The target was a FrmR family DNA-binding transcriptional regulator from Syntrophomonadaceae, possibly a single domain of it.

Target sequence: MDEVRQRLLTRLRKIEGQVRGVQRMVEAGDDCGEILNQIAAIKSALSSVGLLIFENHAYECICRAIEEENKEAGLKEVVKVLEKLMRHEIYVIKEEI

Starting antibody Fv, numbered sequentially along each chain: VH: EVQLVESGGGLIQPGGSLRLSCVVSGFTISDYWMSWIRQAPGKGLEWVSVIFLGGPTLYADSVKGRFTISRDSSQNTLYLQMNSLRAEDTAVYYCARSYYEEYAWGQGTLVTVSS VL: DIQMTQSPSPLSASVGDRVTITCQASQDIYNVLNWYQQKPGKAPKLLIHDATRLEAGVPSRFSGSGSGTDFTFTISSLQPEDIATYYCQQDYGYPLTFGGGTKVEIK

The predicted pose of the binder on its target:
């Protein structure tokens, strides 16, 4: 728990540094394409943080489900959180199968 | 086991070009931020370039417009195309995986730019 | 750019001494700082990330502390195999920048 929180904070702090870098690029009048590239890098970094949050929540849900001997409820909760994280992509994948 | 192996260094005249390669194993190159870092003989470390997840790149001002970082995911290889080389580009060039808490460095390849 | 000022450089100490290296960032970088060891003819090796977190397999005599702008790297009892140059590196903002290095030698 404390280790996971520290990992999340470090990743968010690095993302803050990336955002401040974009601020400097905007202030300097840097090329729009270069700025948008850095925005794309920031979006990818934020998605990675979201995945780490999901993984920890999923782990906790599964552990609780095992202790309460209700595996179906635990699985449903994990899928629900995953759907929040990846709403359109998950729905599209289900329809294609 | 994570390994990074650089190659392509050598002696080149000013104004010339070289392409460095870094073959990685033990991980998938496209899952990580990959960097080049250099060290002039007897000097400290200088960051050169990074390629982020999804492909965005960034360069140190000293090499911008002359160097191009790229990767080939099918060969698990990172590249640095170095054009318009100058004497001050003389250094050992390191390939590095630099994604958050997952760091690893290669052994380096020497580039010497001399008349 | 974030400048990293590292001291002392160089440093001489005896085996068994407590060795302290400091690193100062020109702006707040939280704890987003790495420490590397580089032996002659070798690539840098990461010892510590996030200012205080020791890498797997790194001896416990190595430690790091600090946050914000002021950071300290410590070897609690210097060993002969610790002869190397040590670098700090901020990993918060681009361009990534390194301290000038501290060459640790045995008296």
């Amino acid at each position: 728990m404390d280790e996971v929180r520290q990992r999340l904070l470090t990743r968010l702090r690095k993302i803050e540094g990336q955002v401040r870098g974009v601020q400097r690029m905007v202030e300097a009048g840097d090329d729009c394409g270069e700025i948008l590239n850095q925005i794309a890098a920031i979006k990818s970094a934020l998605s990675s943080v979201g995945l780490l949050i999901f993984e920890n929540h999923a782990y906790e849900c599964i552990c609780r489900a095992i202790e309460e001997e209700n595996k179906e409820a635990g699985l449903k909760e994990v899928v629900k959180v995953l759907e929040k994280l990846m709403r359109h992509e998950i729905y599209v994948i289900k329809e294609e199968i | 086991e994570v390994q990074l192996v650089e190659s392509g260094g050598g002696l080149i005249q000013p104004g010339g070009s070289l392409r460095l390669s870094c073959v990685v194993s033990g991980f998938t190159i496209s899952d990580y931020w990959m960097s080049w870092i250099r060290q002039a003989p007897g000097k400290g470390l200088e960051w050169v370039s990074v390629i982020f997840l999804g492909g965005p790149t960034l360069y140190a001002d000293s090499v911008k417009g002359r160097f191009t970082i790229s990767r080939d995911s099918s060969q698990n290889t990172l590249y640095l195309q170095m054009n318009s080389l100058r004497a001050e580009d003389t250094a050992v060039y390191y390939c590095a995986r630099s994604y958050y808490e997952e760091y690893a460095w290669g052994q380096g390849t020497l580039v010497t730019v001399s008349s | 750019d974030i400048q990293m000022t590292q001291s002392p450089s160089p440093l001489s100490a005896s085996v068994g001494d407590r060795v302290t290296i400091t690193c100062q960032a020109s702006q707040d970088i939280y704890n987003v700082l790495n420490w590397y060891q580089q032996k002659p003819g070798k690539a840098p090796k990461l010892l510590i990330h996030d200012a205080t977190r020791l890498e797997a397999g790194v001896p416990s005599r190595f430690s790091g502390s600090g946050s914000g702008t002021d950071f300290t790297f410590t070897i609690s009892s210097l060993q002969p195999e610790d002869i190397a140059t040590y670098y700090c590196q901020q990993d918060y903002g681009y361009p990534l920048t390194f301290g000038g290095g501290t060459k640790v030698e045995i008296k």

All structures, and all judgments of whether binding rose, fell or held, came from computation rather than measurement.

## Mutant 1

The mutations were VH Leu58 to His, VH Tyr100 to Phe, VL Tyr92 to Arg and VL Tyr94 to Thr. VH Leu58 grazed target Gln38, and VH Tyr100 lay against target Arg11 and Lys14. In CDR-L3, Tyr92 covered target Arg13, Glu16 and Gly17 and hydrogen-bonded to Glu16 and Arg20, while the Tyr94 backbone bonded to target Arg24.

This combination was predicted to worsen binding greatly. No reliable pose emerged, but replacing a ring with arginine beside the target's arginines may have traded packing for repulsion.

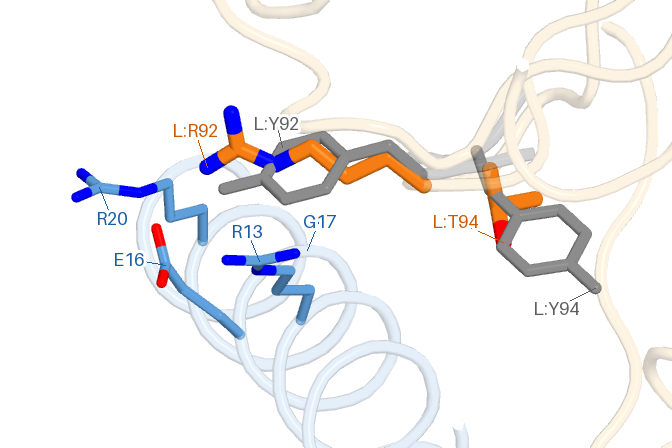
VL Tyr92 to Arg and Tyr94 to Thr are overlaid on the earlier pose near target Arg13, Glu16, Gly17 and Arg20, with old side chains gray, new ones orange and target residues blue. Here and below, any dashes link polar atoms that lie close in one sampled model; the discussion ignores those that don't recur across predictions.

## Mutant 2

VH Pro56 to Leu replaced a CDR-H2 residue resting on target Asn37, Ala40 and Ala41. VH Glu101 to Trp replaced a CDR-H3 acid paired with target Arg7.

In the prediction, this binder badly underperformed the working design, still the starting sequence. Its placement was uncertain, so lost charge pairing and added bulk were only possible explanations.

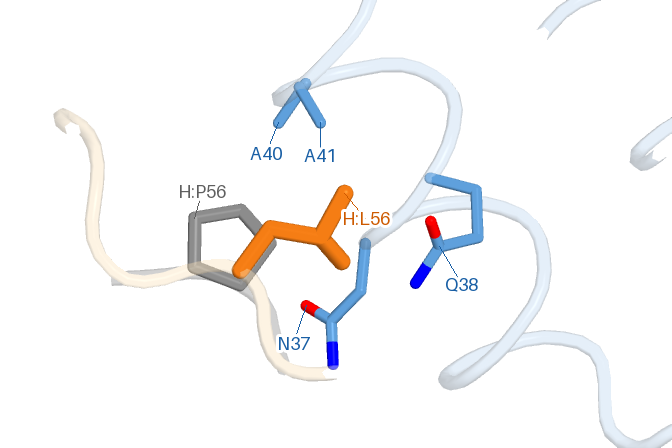
VH Pro56 to Leu is overlaid on the earlier pose beside target Asn37, Gln38, Ala40 and Ala41.

## Mutant 3

This mutant combined VH Phe52 to Asn, VL Asn31 to Thr and VL Tyr92 to Trp. VH Phe52 had packed on target Ala41, VL Asn31 had hydrogen-bonded to target Arg13, and VL Tyr92 had covered the helix around target Gly17.

The computed outcome was a loss, with no trustworthy pose. Tryptophan kept an aromatic ring but lacked tyrosine's hydroxyl, and asparagine offered target Ala41 less nonpolar surface. Either might have mattered.

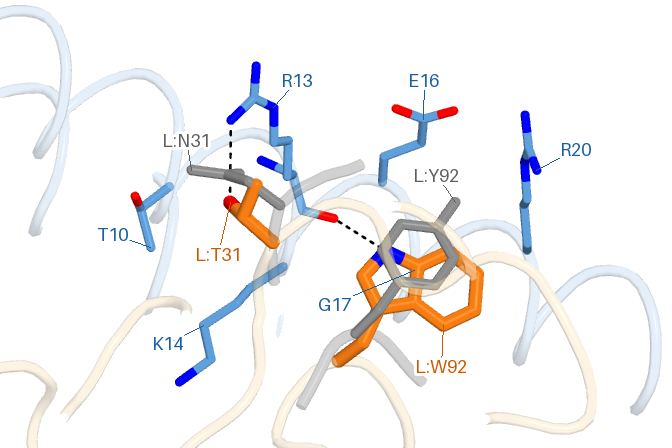
VL Tyr92 to Trp and Asn31 to Thr appear with target Thr10, Arg13, Lys14, Glu16, Gly17 and Arg20.

## Mutant 4

VH Glu101 to Arg, VH Tyr103 to Thr and VL Tyr30 to Gln came next. VH Glu101 had paired with target Arg7, and VH Tyr103 had brushed target Lys14. In CDR-L1, Tyr30 had packed on target Arg13 and Glu16, hydrogen-bonding to the latter.

When these were introduced, predicted binding weakened. The complex could not be modelled reliably, though reversing the charge opposite target Arg7 was a plausible cause.

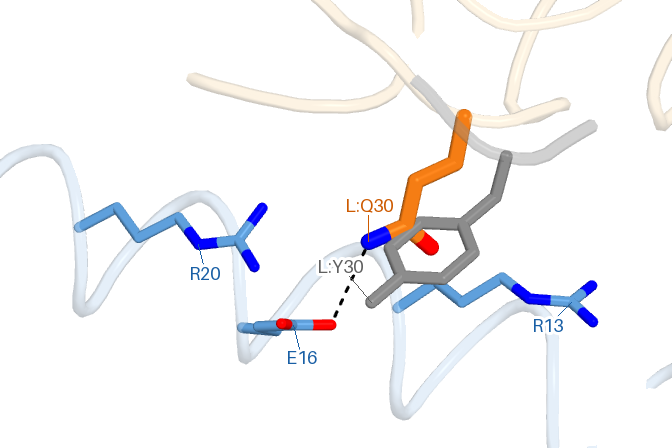
VL Tyr30 to Gln is shown near target Arg13, Glu16 and Arg20.

## Mutant 5

The mutations were VH Phe52 to Tyr, VH Tyr100 to Gln, VL Tyr30 to Arg and VL Tyr94 to Phe. The old residues had met, respectively, target Ala41, Arg11 and Lys14, Arg13 and Glu16, and Arg24.

This sequence was predicted to bind more tightly and became the working design. VH Tyr52 kept target Ala41, added packing on Ser44 and hydrogen-bonded to Gln18, a bond phenylalanine's side chain could not make. VL Arg30 formed a salt bridge with target Glu16, despite lying near the like-charged Arg20. VL Phe94 packed on target Gln38, while VH Gln100 made only faint contact.

Nearby, VH Trp33 gained packing on target Ala45, and the VH Leu53 backbone bonded to target Ser44, while VH Thr57 lost its bond to target Gln38. The new polar pairings probably helped, although no mutation was isolated.

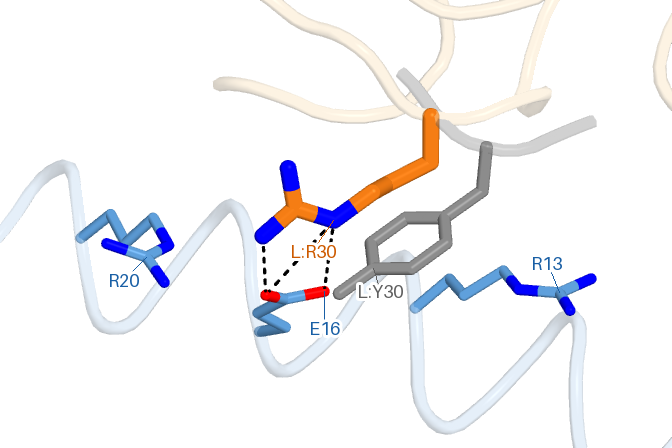
VL Tyr30 to Arg is shown with target Arg13, Glu16 and Arg20.

## Mutant 6

VL Arg30 to Leu changed the partner of target Glu16, and VL Tyr92 to Arg changed the ring over target Arg13, Glu16 and Gly17.

The pair was expected to worsen binding sharply and yielded no dependable pose. Leucine could not form the salt bridge, and arginine at VL 92 again faced a largely basic patch, so both were suspects.

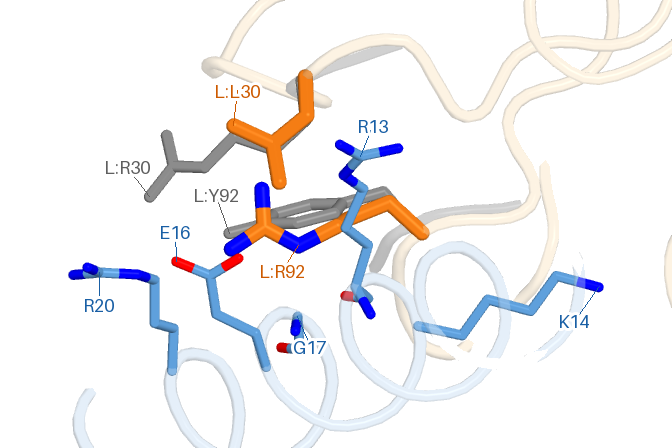
VL Tyr92 to Arg and Arg30 to Leu are overlaid on the earlier pose by target Arg13, Lys14, Glu16, Gly17 and Arg20.

## Mutant 7

VH Gln100 to Asp altered a residue only skimming target Arg11 and Ser48. VL Val32 to Ile altered one packed on target Arg13 and Lys14.

This binder outbound the working design in the prediction and replaced it. VH Asp100 formed salt bridges with target Arg7 and Arg11, which sit about a helical turn apart. VL Ile32 kept valine's contacts and reached target Thr10, although VL Asn31 lost packing on target Arg13. Better charge matching and fuller packing probably shared the credit.

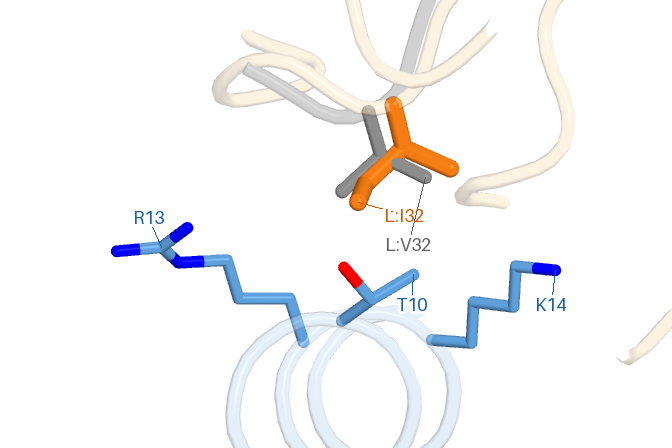
VL Val32 to Ile is shown against target Thr10, Arg13 and Lys14.

## Mutant 8

This mutant carried VH Trp33 to Tyr, VH Glu101 to Asp and VL Gly93 to Asp. In CDR-H1, Trp33 had rested on target Ala45. VH Glu101 by then lay near the like-charged target Glu3, and VL Gly93 had no lasting contact.

The computed result was a wash, and the mutations were not kept. VL Asp93 packed on target Gly17 and paired with Arg24, but VH Tyr33 hardly reached target Ala45 and VH Asp101 stayed near target Glu3. VH Tyr103 lost a hydrogen bond to target Lys14, and VL Phe94 left target Gln38. Gains and losses may have cancelled.

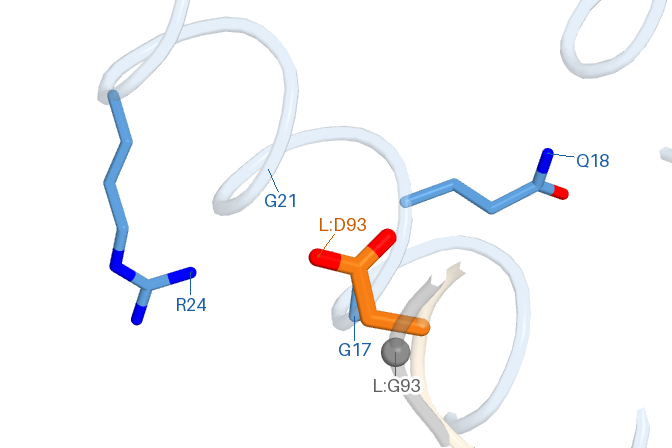
VL Gly93 to Asp appears with target Gly17, Gln18, Gly21 and Arg24.

## Mutant 9

The mutations were VH Trp33 to Glu, VL Asn31 to Trp and VL Arg53 to Asn. The old residues had packed on target Ala45, hydrogen-bonded to target Arg13 and, from CDR-L2, paired with target Glu3, respectively.

With these introduced, modelled binding was greatly weakened. VL Trp31 packed on target Leu9 and Arg13 and bonded to Thr10, but VH Glu33 and VL Asn53 found no stable partners. VL Arg30 also came near target Arg13. The lost contacts and added repulsion apparently outweighed what the new ring offered.

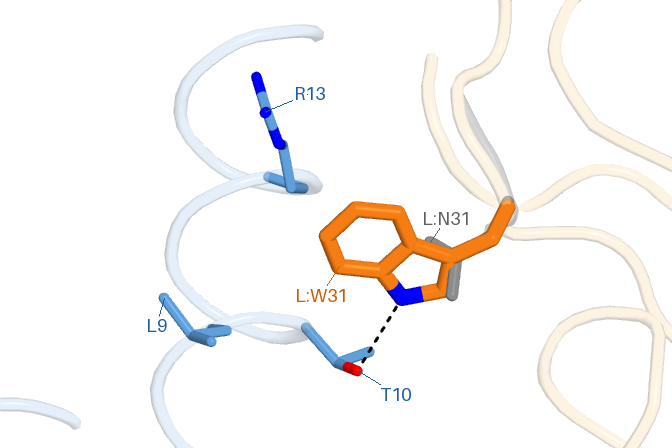
VL Asn31 to Trp is shown beside target Leu9, Thr10 and Arg13.

## Mutant 10

VH Leu58 to His, VH Tyr99 to Leu, VH Glu101 to Asp and VL Thr52 to Ser were combined. VH Leu58 had by then settled on target Asn37, Gln38 and Ala41. VH Tyr99 grazed target Arg11, VH Glu101 lay near target Glu3, and VL Thr52 had no consistent partner.

This sequence was predicted to bind far more loosely, without a credible pose. Suspicion fell on the polar histidine, since it replaced the best-packed of these residues.

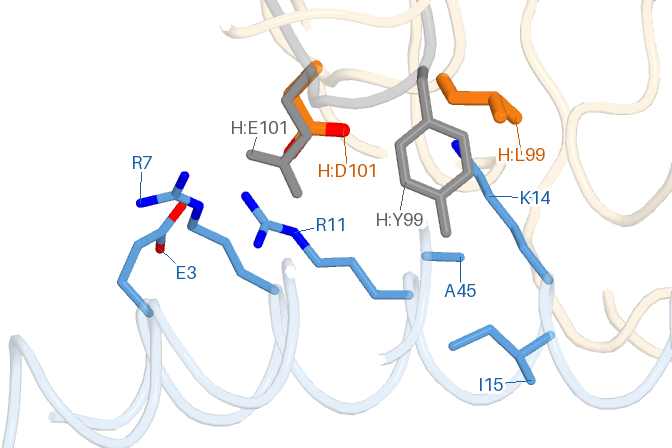
VH Tyr99 to Leu and Glu101 to Asp are overlaid on the earlier pose near target Glu3, Arg7, Arg11, Lys14, Ile15 and Ala45.

## Mutant 11

The mutations were VH Leu58 to Met, VL Ile32 to Asn, VL Asp91 to Glu and VL Tyr92 to Leu. VH Leu58 had packed around target Gln38. The VL residues had gripped the target helix from Thr10 to Gly17, with VL Asp91 salt-bridged to target Lys14.

The set was computed to worsen binding severely. No pose was convincing, but losing both isoleucine's nonpolar bulk and tyrosine's flat ring could have loosened that grip.

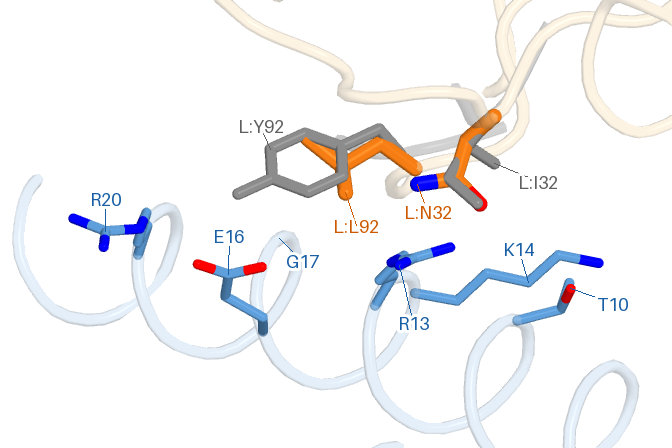
VL Tyr92 to Leu and Ile32 to Asn are overlaid on the earlier pose by target Thr10, Arg13, Lys14, Glu16, Gly17 and Arg20.

## Mutant 12

VH Glu101 to Asp shortened the acid near target Glu3. VL Glu55 to Ala changed a CDR-L2 residue with no regular target contact.

The binder matched the working design in predicted binding and was set aside. VH Asp101 remained near target Glu3, and VL Ala55 stayed out of contact, so the interface seemed indifferent to both.

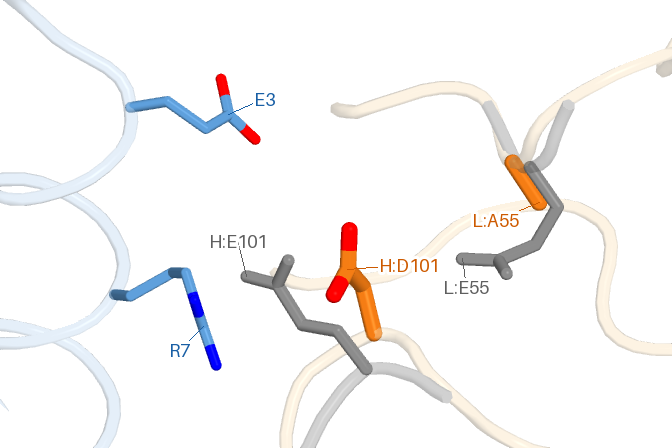
VH Glu101 to Asp and VL Glu55 to Ala are shown with target Glu3 and Arg7.

## Mutant 13

This mutant combined VH Tyr52 to Phe, VH Pro56 to Ile, VH Asp100 to Leu and VL Asp91 to Glu. VH Tyr52 had bonded to target Gln18, and both it and VH Pro56 had packed around target Ala41 and Ser44. VH Asp100 had paired with target Arg7 and Arg11, and VL Asp91 with target Lys14.

The predicted outcome was a loss. VH Phe52 retained only target Ala41, VH Ile56 lost target Ser44, and VH Leu100 merely packed on target Arg11. VL Glu91 kept the salt bridge but not the packing. Removing the hydroxyl and the VH acid probably hurt, consistent with the earlier gains.

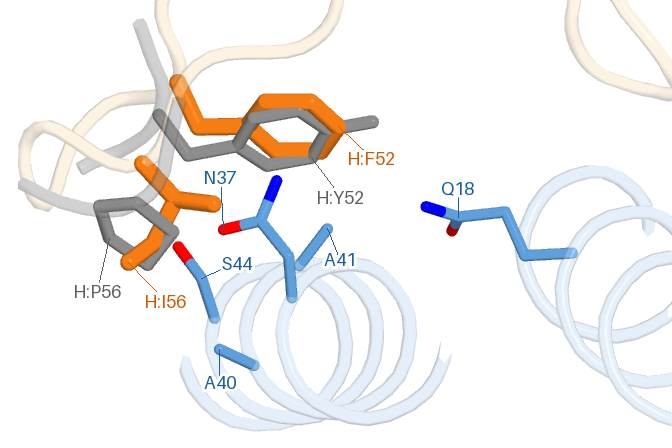
VH Pro56 to Ile and Tyr52 to Phe appear with target Gln18, Asn37, Ala40, Ala41 and Ser44.

## Mutant 14

VH Leu53 to Ile changed a residue whose backbone bonded to target Ser44. VH Asp100 to Glu lengthened the acid facing target Arg7 and Arg11.

When these were introduced, computed binding was essentially unchanged, and the working design stood. The backbone bond survived, and VH Glu100 kept the salt bridges while adding packing on the same arginines. Charge seemed to matter more than length there.

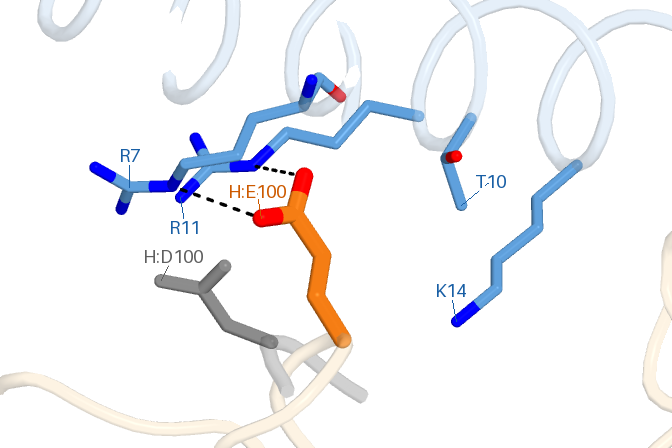
VH Asp100 to Glu is shown among target Arg7, Thr10, Arg11 and Lys14.

## Mutant 15

The mutations were VH Leu53 to Asn, VH Tyr99 to Trp, VL Asp50 to Glu and VL Phe94 to Ala. In order, the old residues had bonded to target Ser44, brushed Arg11, bonded to and packed on Thr10, and packed on Gln38.

This sequence was modelled to bind about as tightly and was not adopted. VH Trp99 spread across target Arg11, Lys14, Ala45 and Ser48, VH Asn53 engaged target Ser44, and VL Glu50 held target Thr10. However, VL Ala94 lost contact, and VH Tyr52 lost target Gln18 and Ser44. The new contacts may simply have displaced equally useful ones.

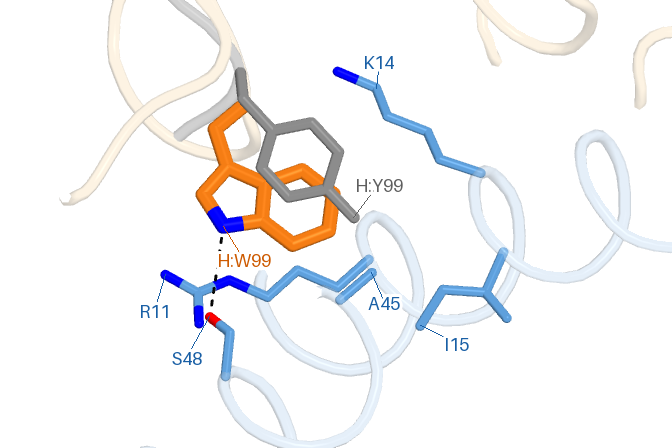
VH Tyr99 to Trp is shown with target Arg11, Lys14, Ile15, Ala45 and Ser48.

## Mutant 16

VH Trp33 to Tyr, VH Tyr99 to Leu and VL Thr52 to Ser were combined. VH Trp33 had packed on target Ala45, VH Tyr99 had scarcely met target Arg11, and VL Thr52 had made no persistent contact.

These were predicted to improve binding and were kept. VH Leu99 packed on target Arg11, VH Asp100 gained packing on target Arg7, and the backbone bond to target Ser44 passed from VH Leu53 to VH Gly54. VH Tyr33 only grazed target Ala45, and VL Ser52 stayed clear.

A closer CDR-H3 fit was the likeliest explanation, though unproven. VH Leu99 and VL Ser52 had also appeared in mutant 10, and VH Asp101 had looked harmless in mutant 12, which further implicated VH His58 in mutant 10's predicted loss.

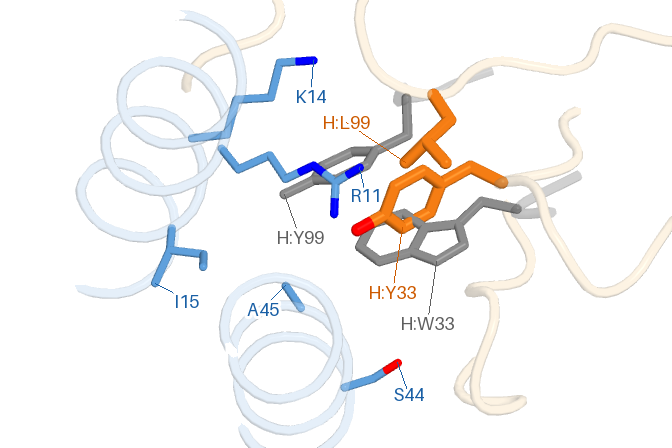
VH Tyr99 to Leu and Trp33 to Tyr appear with target Arg11, Lys14, Ile15, Ser44 and Ala45.

## Final design and target preferences

Mutant 16 was the best overall, predicted to bind far better than the start, with moderate confidence in its interface. It had acquired VH Tyr33, Tyr52, Leu99 and Asp100, and VL Arg30, Ile32, Ser52 and Phe94.

Final sequence: VH: EVQLVESGGGLIQPGGSLRLSCVVSGFTISDYYMSWIRQAPGKGLEWVSVIYLGGPTLYADSVKGRFTISRDSSQNTLYLQMNSLRAEDTAVYYCARSLDEEYAWGQGTLVTVSS VL: DIQMTQSPSPLSASVGDRVTITCQASQDIRNILNWYQQKPGKAPKLLIHDASRLEAGVPSRFSGSGSGTDFTFTISSLQPEDIATYYCQQDYGFPLTFGGGTKVEIK

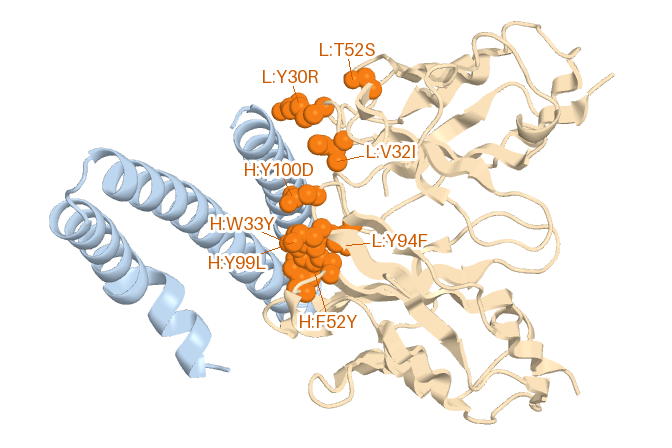
The final complex shows the target in pale blue and the binder in pale orange, with side chains that differ from the start as orange spheres.

Along the target's mostly basic helix, the predictions favored matched charges: Asp or Glu at VH 100 for target Arg7 and Arg11, Asp at VL 91 for target Lys14, and Arg at VL 30 for target Glu16. They favored packing alongside these, from VH Leu99 on target Arg11, VL Ile32 on target Thr10, Arg13 and Lys14, and VL Tyr92 around target Gly17. VL Asn31 and Asp50 supplied hydrogen bonds to target Arg13 and Thr10.

On the helix bearing target Ala40 and Ala41, they favored nonpolar cover from VH Pro56 and Leu58, with VH Tyr52 also bonding across to target Gln18. Framework VH Lys64 paired with target Glu34.

The predictions disfavored replacing VL Tyr92 or VH Pro56, putting histidine at VH 58, and removing the acid at VH 101 or the acquired one at VH 100, though all were tested only alongside other mutations. Extra contacts did not reliably improve predicted binding when established ones were lost.